Nanobody mutations against a PerC family transcriptional regulator

The target is a PerC family transcriptional regulator from Escherichia coli.

Target sequence: MSTQKRRLEAVEDLIALKLEVAGCWRRASARWLTVMGEADITDAQREWLLRRREYCMSQIMPPGKVNSEK

Starting nanobody, numbered sequentially along the chain: QVQLVESGGGSVQAGGSLRLSCAASGVTLSEYVTGWFRQAPGKQREFVAAIWPGTNRTYYADSVKGRFTITRDNAKNTMYLQMDSLKPEDTAVYYCNALTTSASSRDPNYWGQGTQVTVSS

In silico complex, binder last:
């Protein structure tokens, strides 16, 4: 019955940043998954990472268009 | 309408200094990962420096550490790149960039138009 509250805590990762800035959204999503598997990731960071992977996928062009980095 | 406008590029002798500016409108730079990238002719665009929102932690490419300094003036909504001890290898078009870290934002990656830096030996 209770609503679950989630704190979001962004994670800094330079490799993922470079991939996102280059428009390599699929590769960036994969990098964030690797980051999520690190031993010291908190629950708040994990939730942010899940949403960040959704953000990366949302940046991929609609069907019929192709992101420049494959 | 989001706009990032770079300025401060030019020609300088090796060992010299330049300061680049990136003035932003339509976004608040302190809420974004903001940074500088550069592209030399025939080469891929490469990372130079960035500031993360929240922590304000700065990151630098190894090739510029100790020579370049990134800063942000929140009151002017402007980011700067102080470039000291310039080398011919630093010759490139320099671009500023803003990328959201918000979990709910769908903002795209924002880029400026670039400013040319030329370092003569």
């Amino acid at each position: 019955m209770s609503t679950q509250k989630r704190r979001l805590e962004a994670v800094e990762d330079l490799i993922a940043l470079k991939l996102e800035v280059a428009g390599c959204w699929r590769r960036a999503s994969a990098r964030w998954l690797t980051v999520m598997g690190e031993a010291d990731i908190t629950d708040a960071q994990r939730e942010w990472l899940l949403r960040r992977r959704e953000y990366c996928m949302s940046q991929i062009m609609p069907p019929g268009k192709v992101n420049s980095e494959k | 309408q989001v706009q990032l406008v770079e300025s401060g590029g030019g020609s300088v002798q090796a060992g010299g200094s330049l300061r680049l500016s990136c003035a932003a409108s339509g976004v608040t730079l302190s809420e974004y990962v903001t940074g500088w990238f550069r592209q030399a002719p025939g080469k891929q665009r490469e990372f130079v420096a960035a500031i993360w929102p929240g922590t304000n932690r700065t990151y630098y490419a190894d090739s510029v550490k100790g020579r370049f300094t990134i800063t942000r003036d929140n009151a002017k909504n402007t980011m700067y790149l102080q470039m000291d001890s310039l080398k011919p290898e630093d010759t490139a078009v320099y671009y500023c960039n803003a990328l959201t870290t918000s979990a709910s934002s769908r903002d795209p990656n924002y880029w400026g138009q670039g400013t040319q830096v030329t370092v003569s030996s």

Every structure and binding outcome here comes from prediction, and none has been measured.

1. N109→D, in the nanobody's CDR3, is predicted to bind worse than the starting design. N109 only grazes the target's E20 and V21, and with aspartate the complex can no longer be modelled with confidence. A new negative charge beside E20 may be repelled, so even a marginal position can matter. The starting design remains the running best.

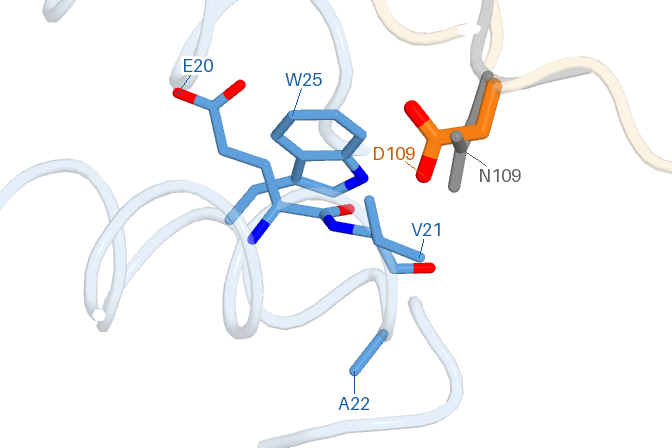
N109→D near the target's E20 and V21, overlaid on the earlier pose, with the old side chain gray, the new one orange and target residues blue. Only one of the repeated predictions is pictured each time, with dashes for its possible hydrogen bonds; the text goes by what most predictions agree on, which may be fewer bonds.

2. With D107→G, also in CDR3, predicted binding is reduced. D107 makes a backbone hydrogen bond with the target's Y55, while the mutant has no reliable placement on the target. Glycine keeps its backbone groups but allows far more motion, so it may loosen the loop. The mutation is dropped.

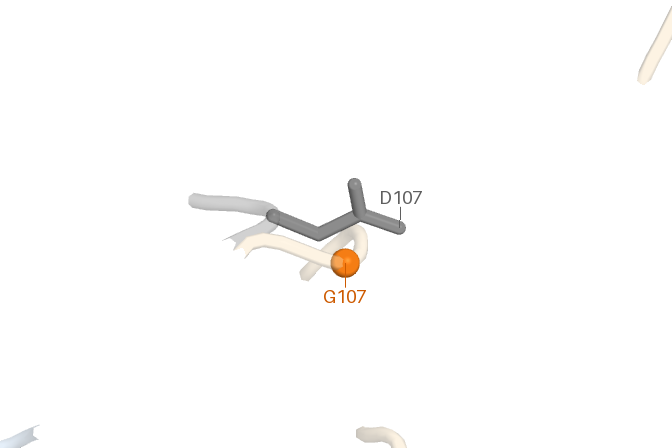
D107→G, with no target residue close enough to be drawn.

3. W52→Y, in CDR2, is predicted to bind far better. The tryptophan lies against the target's E12, D13 and L17. Tyrosine keeps the packing with E12 and L17 and forms a hydrogen bond to the backbone of D13. An aromatic ring tipped with a hydroxyl seems well suited to this spot, where a polar loop meets a hydrophobic helix residue. This mutant becomes the running best.

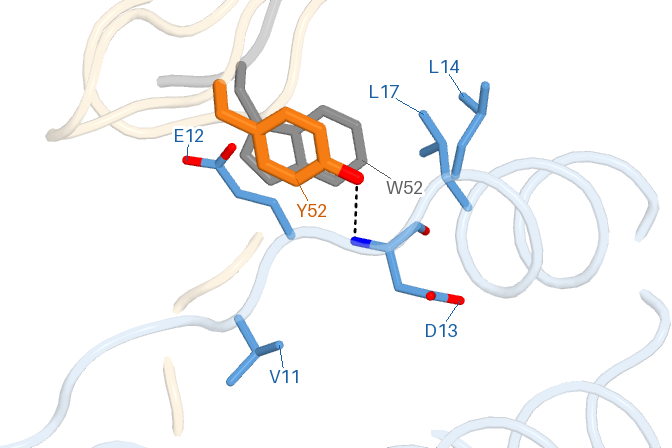
W52→Y beside the target's E12, D13, L14 and L17.

4. T100→L, in CDR3, ranks far below the running best. T100 rests against the target's Y55 and makes a backbone hydrogen bond with the target's R52, whereas the leucine mutant yields no trustworthy complex. Threonine is compact and branches close to the backbone. The longer leucine may crowd the site or alter the shape of the loop, and it is not kept.

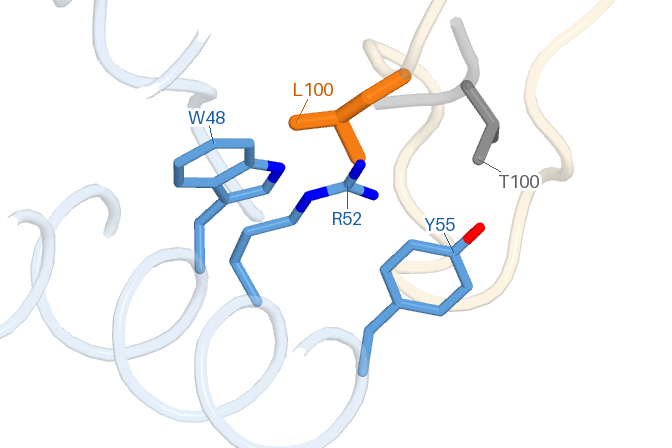
T100→L near the target's W48, R52 and Y55.

5. P108→Y, further along CDR3, makes the modelled interface deteriorate sharply. The proline only brushes the target's Y55 and Q59. Tyrosine sits more fully against Y55, and the nanobody's T101 reaches the target's A10, but D107 loses its backbone hydrogen bond with Y55. Proline restricts the backbone, and losing that restraint may cost more than the added packing returns. P108 stays.

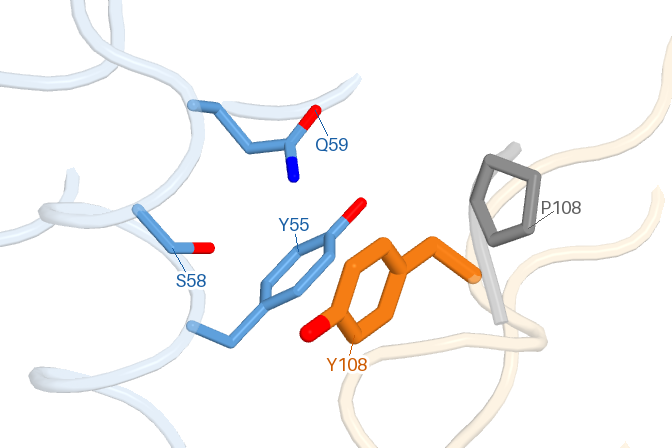
P108→Y near the target's Y55, S58 and Q59, with the old nanobody overlaid on the new pose.

6. A103→W, in CDR3, improves predicted binding. Alanine reaches only the target's R51, while tryptophan spreads across W48, R51 and R52, where a broad ring can lie against aromatic and arginine side chains. Other contacts shift too: the nanobody's L99 meets the target's V21, P108 meets W25, and S105 takes over from D107 in the backbone hydrogen bond with Y55. T101 loses its backbone bond with the target's W48. The gain could come from the ring itself or from the resettled loop. The running best now carries Y52 and W103.

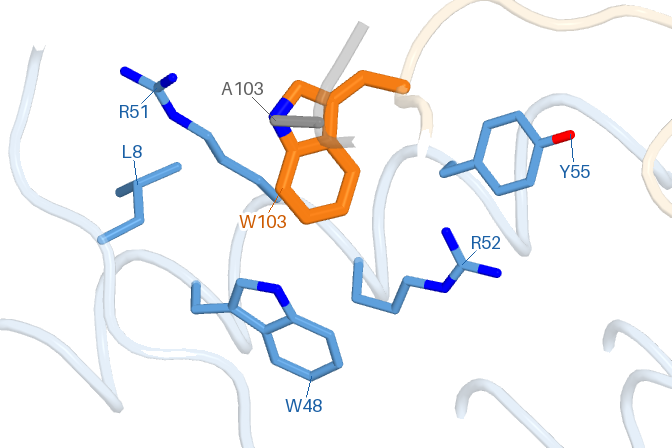
A103→W among the target's W48, R51, R52 and Y55, with the old nanobody overlaid on the new pose.

7. P53→F and T55→S, made together in CDR2, are inferior by the score. Neither proline nor phenylalanine at 53 has a lasting contact with the target. Serine at 55 keeps the hydrogen bond to the target's E12 but loses threonine's packing against it. The missing methyl group or a loop freed from its proline could be responsible, and the pair cannot tell us which. Both are discarded.

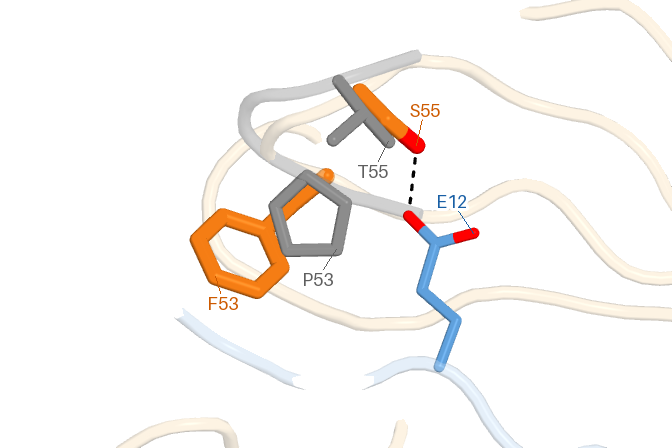
T55→S and P53→F, shown with the target's E12.

8. T55→N in CDR2 with S104→F in CDR3 leaves predicted binding essentially unchanged. Asparagine still hydrogen bonds to the target's E12, though without threonine's packing, and phenylalanine at 104 only skims the target's Y55, as serine does. The nanobody's Y52 also loses its bond to the D13 backbone. Unless the two mutations offset each other, neither that bond nor the packing at 55 seems indispensable. The running best stands.

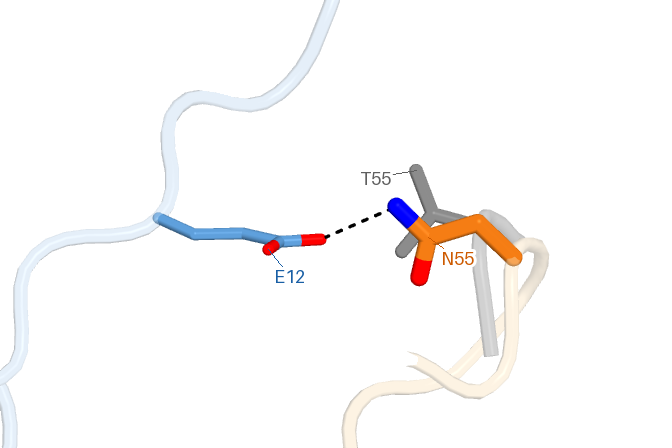
T55→N next to the target's E12.

9. Y52→R, in CDR2, is predicted to bind far worse. Tyrosine contacts the target's E12 and L17 and bonds to the D13 backbone; with arginine, the prediction settles on no dependable pose. A positive charge looks attractive near two acidic residues, but a flexible, charged chain is probably a poor substitute for a ring against L17. Y52 is retained.

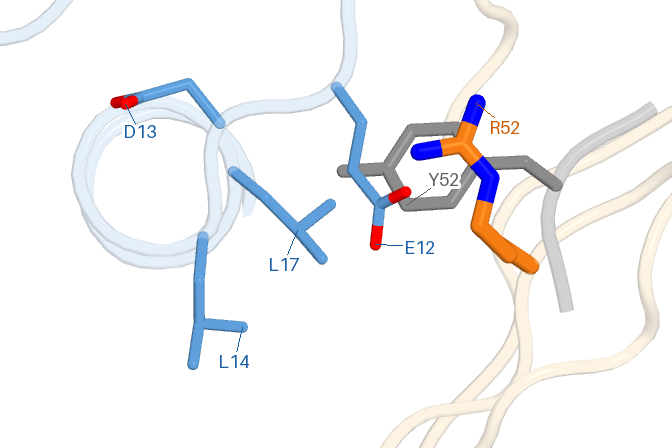
Y52→R beside the target's E12, D13, L14 and L17.

10. L99→F, in CDR3, ranks about level with the running best. Both side chains touch the target's L17, E20 and V21. The backbone hydrogen bond with the target's R52 passes from the nanobody's T100 to T101, while Y52 loses its bond to D13 and N97 its contact with V21. The patch appears to accept a larger hydrophobic residue without rewarding it, so leucine stays.

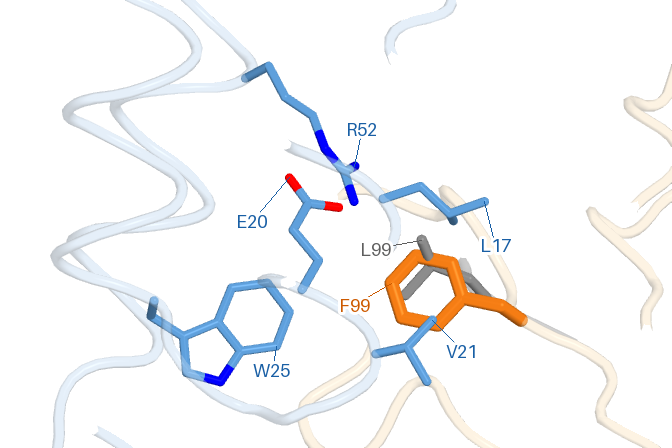
L99→F among the target's L17, E20, V21 and R52.

11. For Y52→H, in CDR2, predicted binding is greatly reduced. In place of tyrosine's contacts with the target's E12, D13 and L17, there is only an uncertain complex. Histidine is aromatic and can form hydrogen bonds, but it is shorter and more polar, and it may fail to span this site. It is set aside.

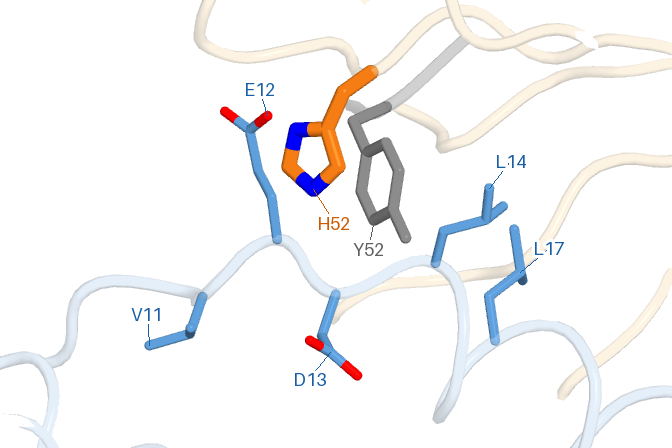
Y52→H near the target's E12, D13, L14 and L17.

12. Y59→L, in CDR2, is far inferior by the score. The nanobody's Y59 lies against the target's E12 and hydrogen bonds to it, and the leucine mutant cannot be placed with confidence. Leucine has no group to offer a carboxylate, which suggests that hydrophobic bulk cannot replace tyrosine's hydroxyl and ring here. The tyrosine is kept.

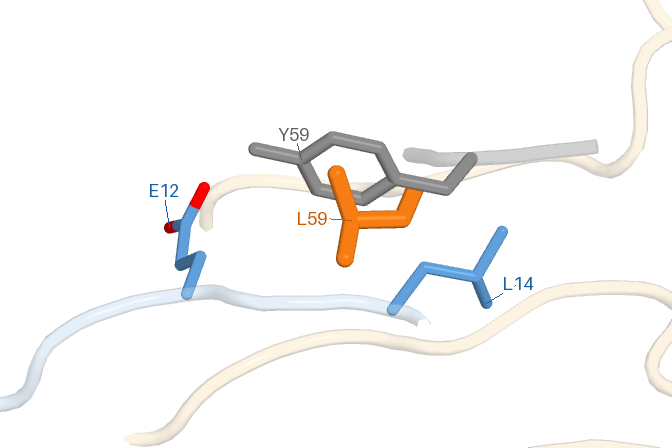
Y59→L with the target's E12 and L14.

13. After T55→G in CDR2, the modelled interface deteriorates badly. Threonine both touches the target's E12 and hydrogen bonds to it, while glycine gives no convincing pose. Serine and asparagine, in mutants 7 and 8, preserve the bond and a modelled complex. A small polar side chain therefore seems important, although glycine's flexibility may add to the damage. T55 remains.

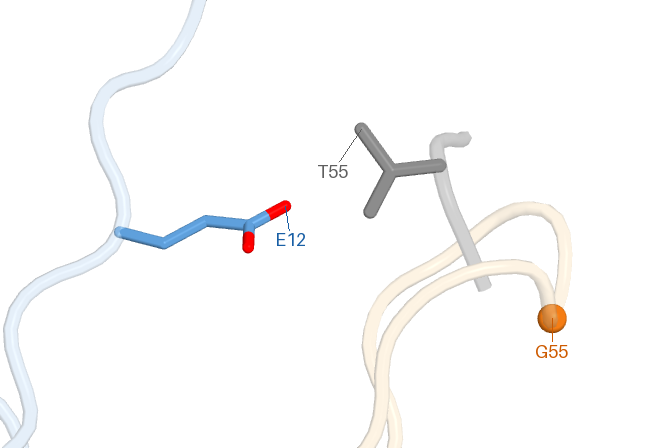
T55→G near the target's E12, overlaid on the earlier pose.

14. T100→E with T101→D, in CDR3, ranks far lower. T100 has its backbone hydrogen bond with the target's R52 and its contact with Y55, and T101 just reaches R52. With both acids, the predicted arrangement is unreliable. A nearby arginine evidently does not guarantee a useful salt bridge. Two adjacent charges may distort the loop or be costly to bury, but neither mutation can be blamed individually, and both are dropped.

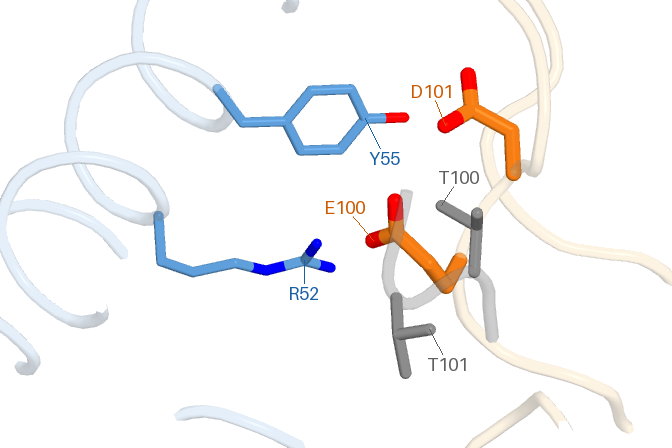
T100→E and T101→D near the target's R52 and Y55, overlaid on the earlier pose.

15. L99→V, in CDR3, is predicted to bind much worse. Leucine covers the target's L17, E20 and V21, but valine reaches only L17. The nanobody's Y52, N97 and W103 also lose contact with the target's L17, V21 and R52, respectively, although T101 regains its backbone bond with W48. Since phenylalanine is tolerated, the likely problem is that valine is too short to fill the space. The running best keeps L99.

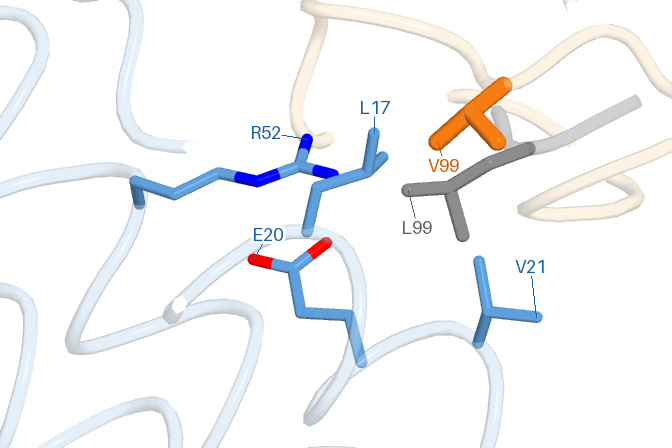
L99→V among the target's L17, E20, V21 and R52.

16. W103→V with R106→P, both in CDR3, ranks higher. Valine touches only the target's R51, giving up tryptophan's contacts with W48 and R52, and proline at 106 grazes the target's Q59 much as arginine does. The nanobody's T101 gains contact with A10 and a backbone hydrogen bond with W48, while T100 loses its packing with Y55. Proline may stiffen the loop, or valine may let it sit more comfortably; the credit cannot be divided. The running best now carries Y52, V103 and P106.

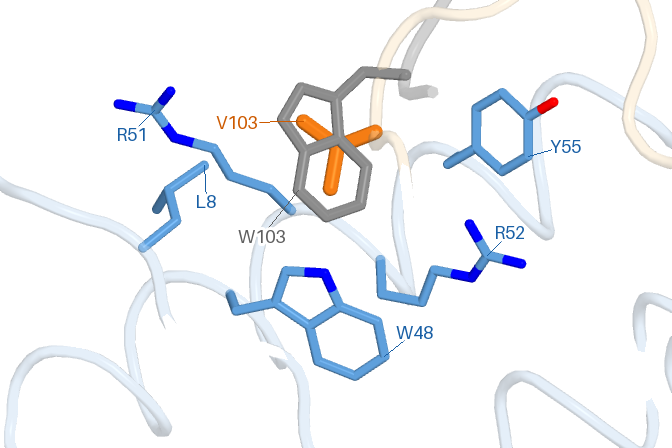
W103→V near the target's W48, R51, R52 and Y55.

17. L99→N with P108→I, both in CDR3, greatly reduces predicted binding. Asparagine keeps the target's L17 and hydrogen bonds to its R52, but leaves E20 and V21. Isoleucine keeps the target's W25 and Y55 but loses Q59. The nanobody's V103 adds contacts with W48 and R52, and the backbone bond with Y55 moves from S105 to P106. These gains apparently cannot offset poorer hydrophobic coverage, the loss of a proline, or both. Neither mutation is carried forward.

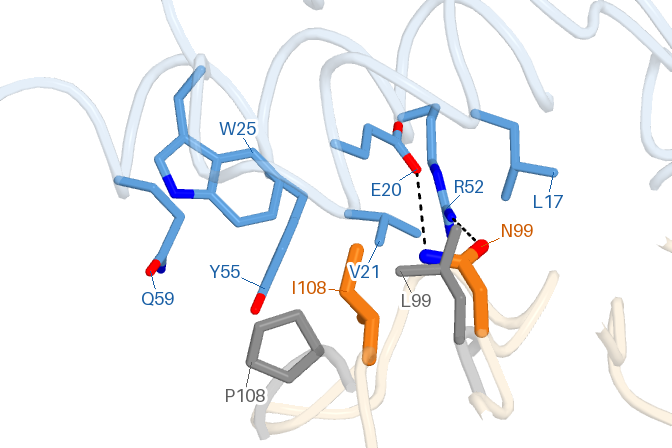
L99→N and P108→I with the target's L17, V21, W25, R52 and Y55.

18. Y52→H, this time in the design with V103 and P106, is predicted to bind worse. Here the contacts can be read: histidine stays against the target's E12, but loses both the L17 contact and the hydrogen bond to the D13 backbone. That supports the idea from mutant 11 that the smaller ring falls short. The running best is unchanged.

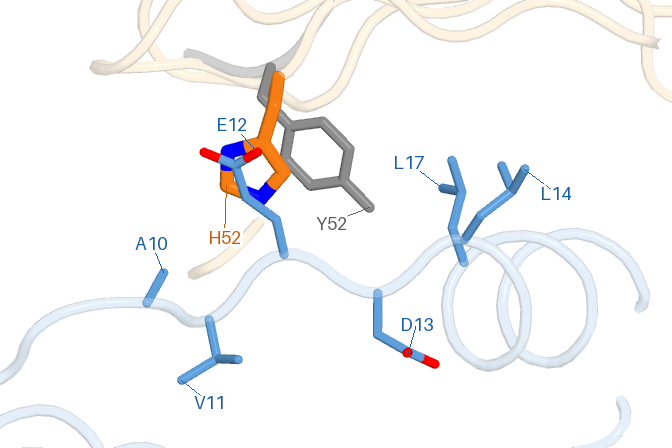
Y52→H beside the target's E12, D13 and L17.

19. With Y52→I in CDR2, the modelled interface deteriorates steeply. Isoleucine touches only the target's E12, losing tyrosine's contact with L17 and its bond to the D13 backbone. Hydrophobicity alone seems insufficient. Across all the residues tried at 52, the position appears to favor a large ring that reaches L17, with tyrosine fitting best. Y52 stays.

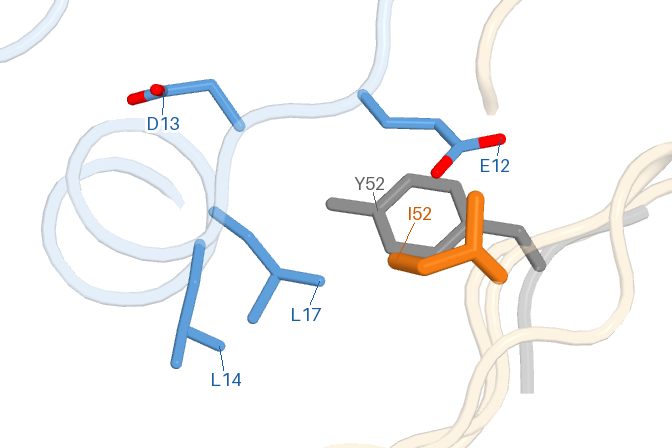
Y52→I beside the target's E12, D13, L14 and L17.

The best design overall is mutant 16, which differs from the start by W52→Y, A103→V and R106→P. It is predicted to bind far better than the starting nanobody, and its interface is modelled with confidence.

Final sequence: QVQLVESGGGSVQAGGSLRLSCAASGVTLSEYVTGWFRQAPGKQREFVAAIYPGTNRTYYADSVKGRFTITRDNAKNTMYLQMDSLKPEDTAVYYCNALTTSVSSPDPNYWGQGTQVTVSS

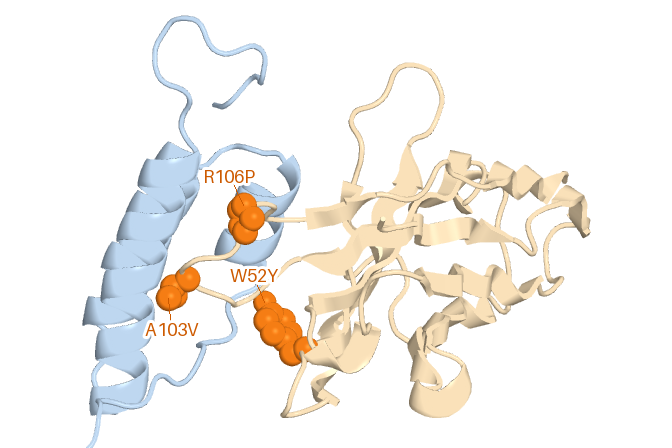
The whole final complex, with the target pale blue, the nanobody pale orange and the side chains that differ from the start as orange spheres.

At the target's E12 loop, the predictions favor a cluster of hydrogen bond donors from CDR2: a small polar residue such as threonine at 55, tyrosine at 59, and the untested R57, which forms a salt bridge with E12. Position 52 does best as tyrosine, spanning E12, the D13 backbone and L17.

Along the target's helix from L14 to V21, they favor hydrophobic coverage. Nanobody position 99 needs the reach of leucine or phenylalanine. The nanobody's V33, F37, F47 and W111 also cover this helix, though none is mutated here.

Around the target's W48, R51, R52 and Y55, they favor a CDR3 that keeps its shape and makes backbone hydrogen bonds, with threonine at 100 and proline at 108. Position 103 benefits from tryptophan, and the design does better still with valine there alongside proline at 106.

The predictions argue against glycine at nanobody positions 55 or 107, arginine, histidine or isoleucine at 52, leucine at 59 or 100, a short side chain at 99, tyrosine at 108, aspartate at 109 and paired acids at 100 and 101. Here, an added contact or a seemingly complementary charge is no assurance of better predicted binding.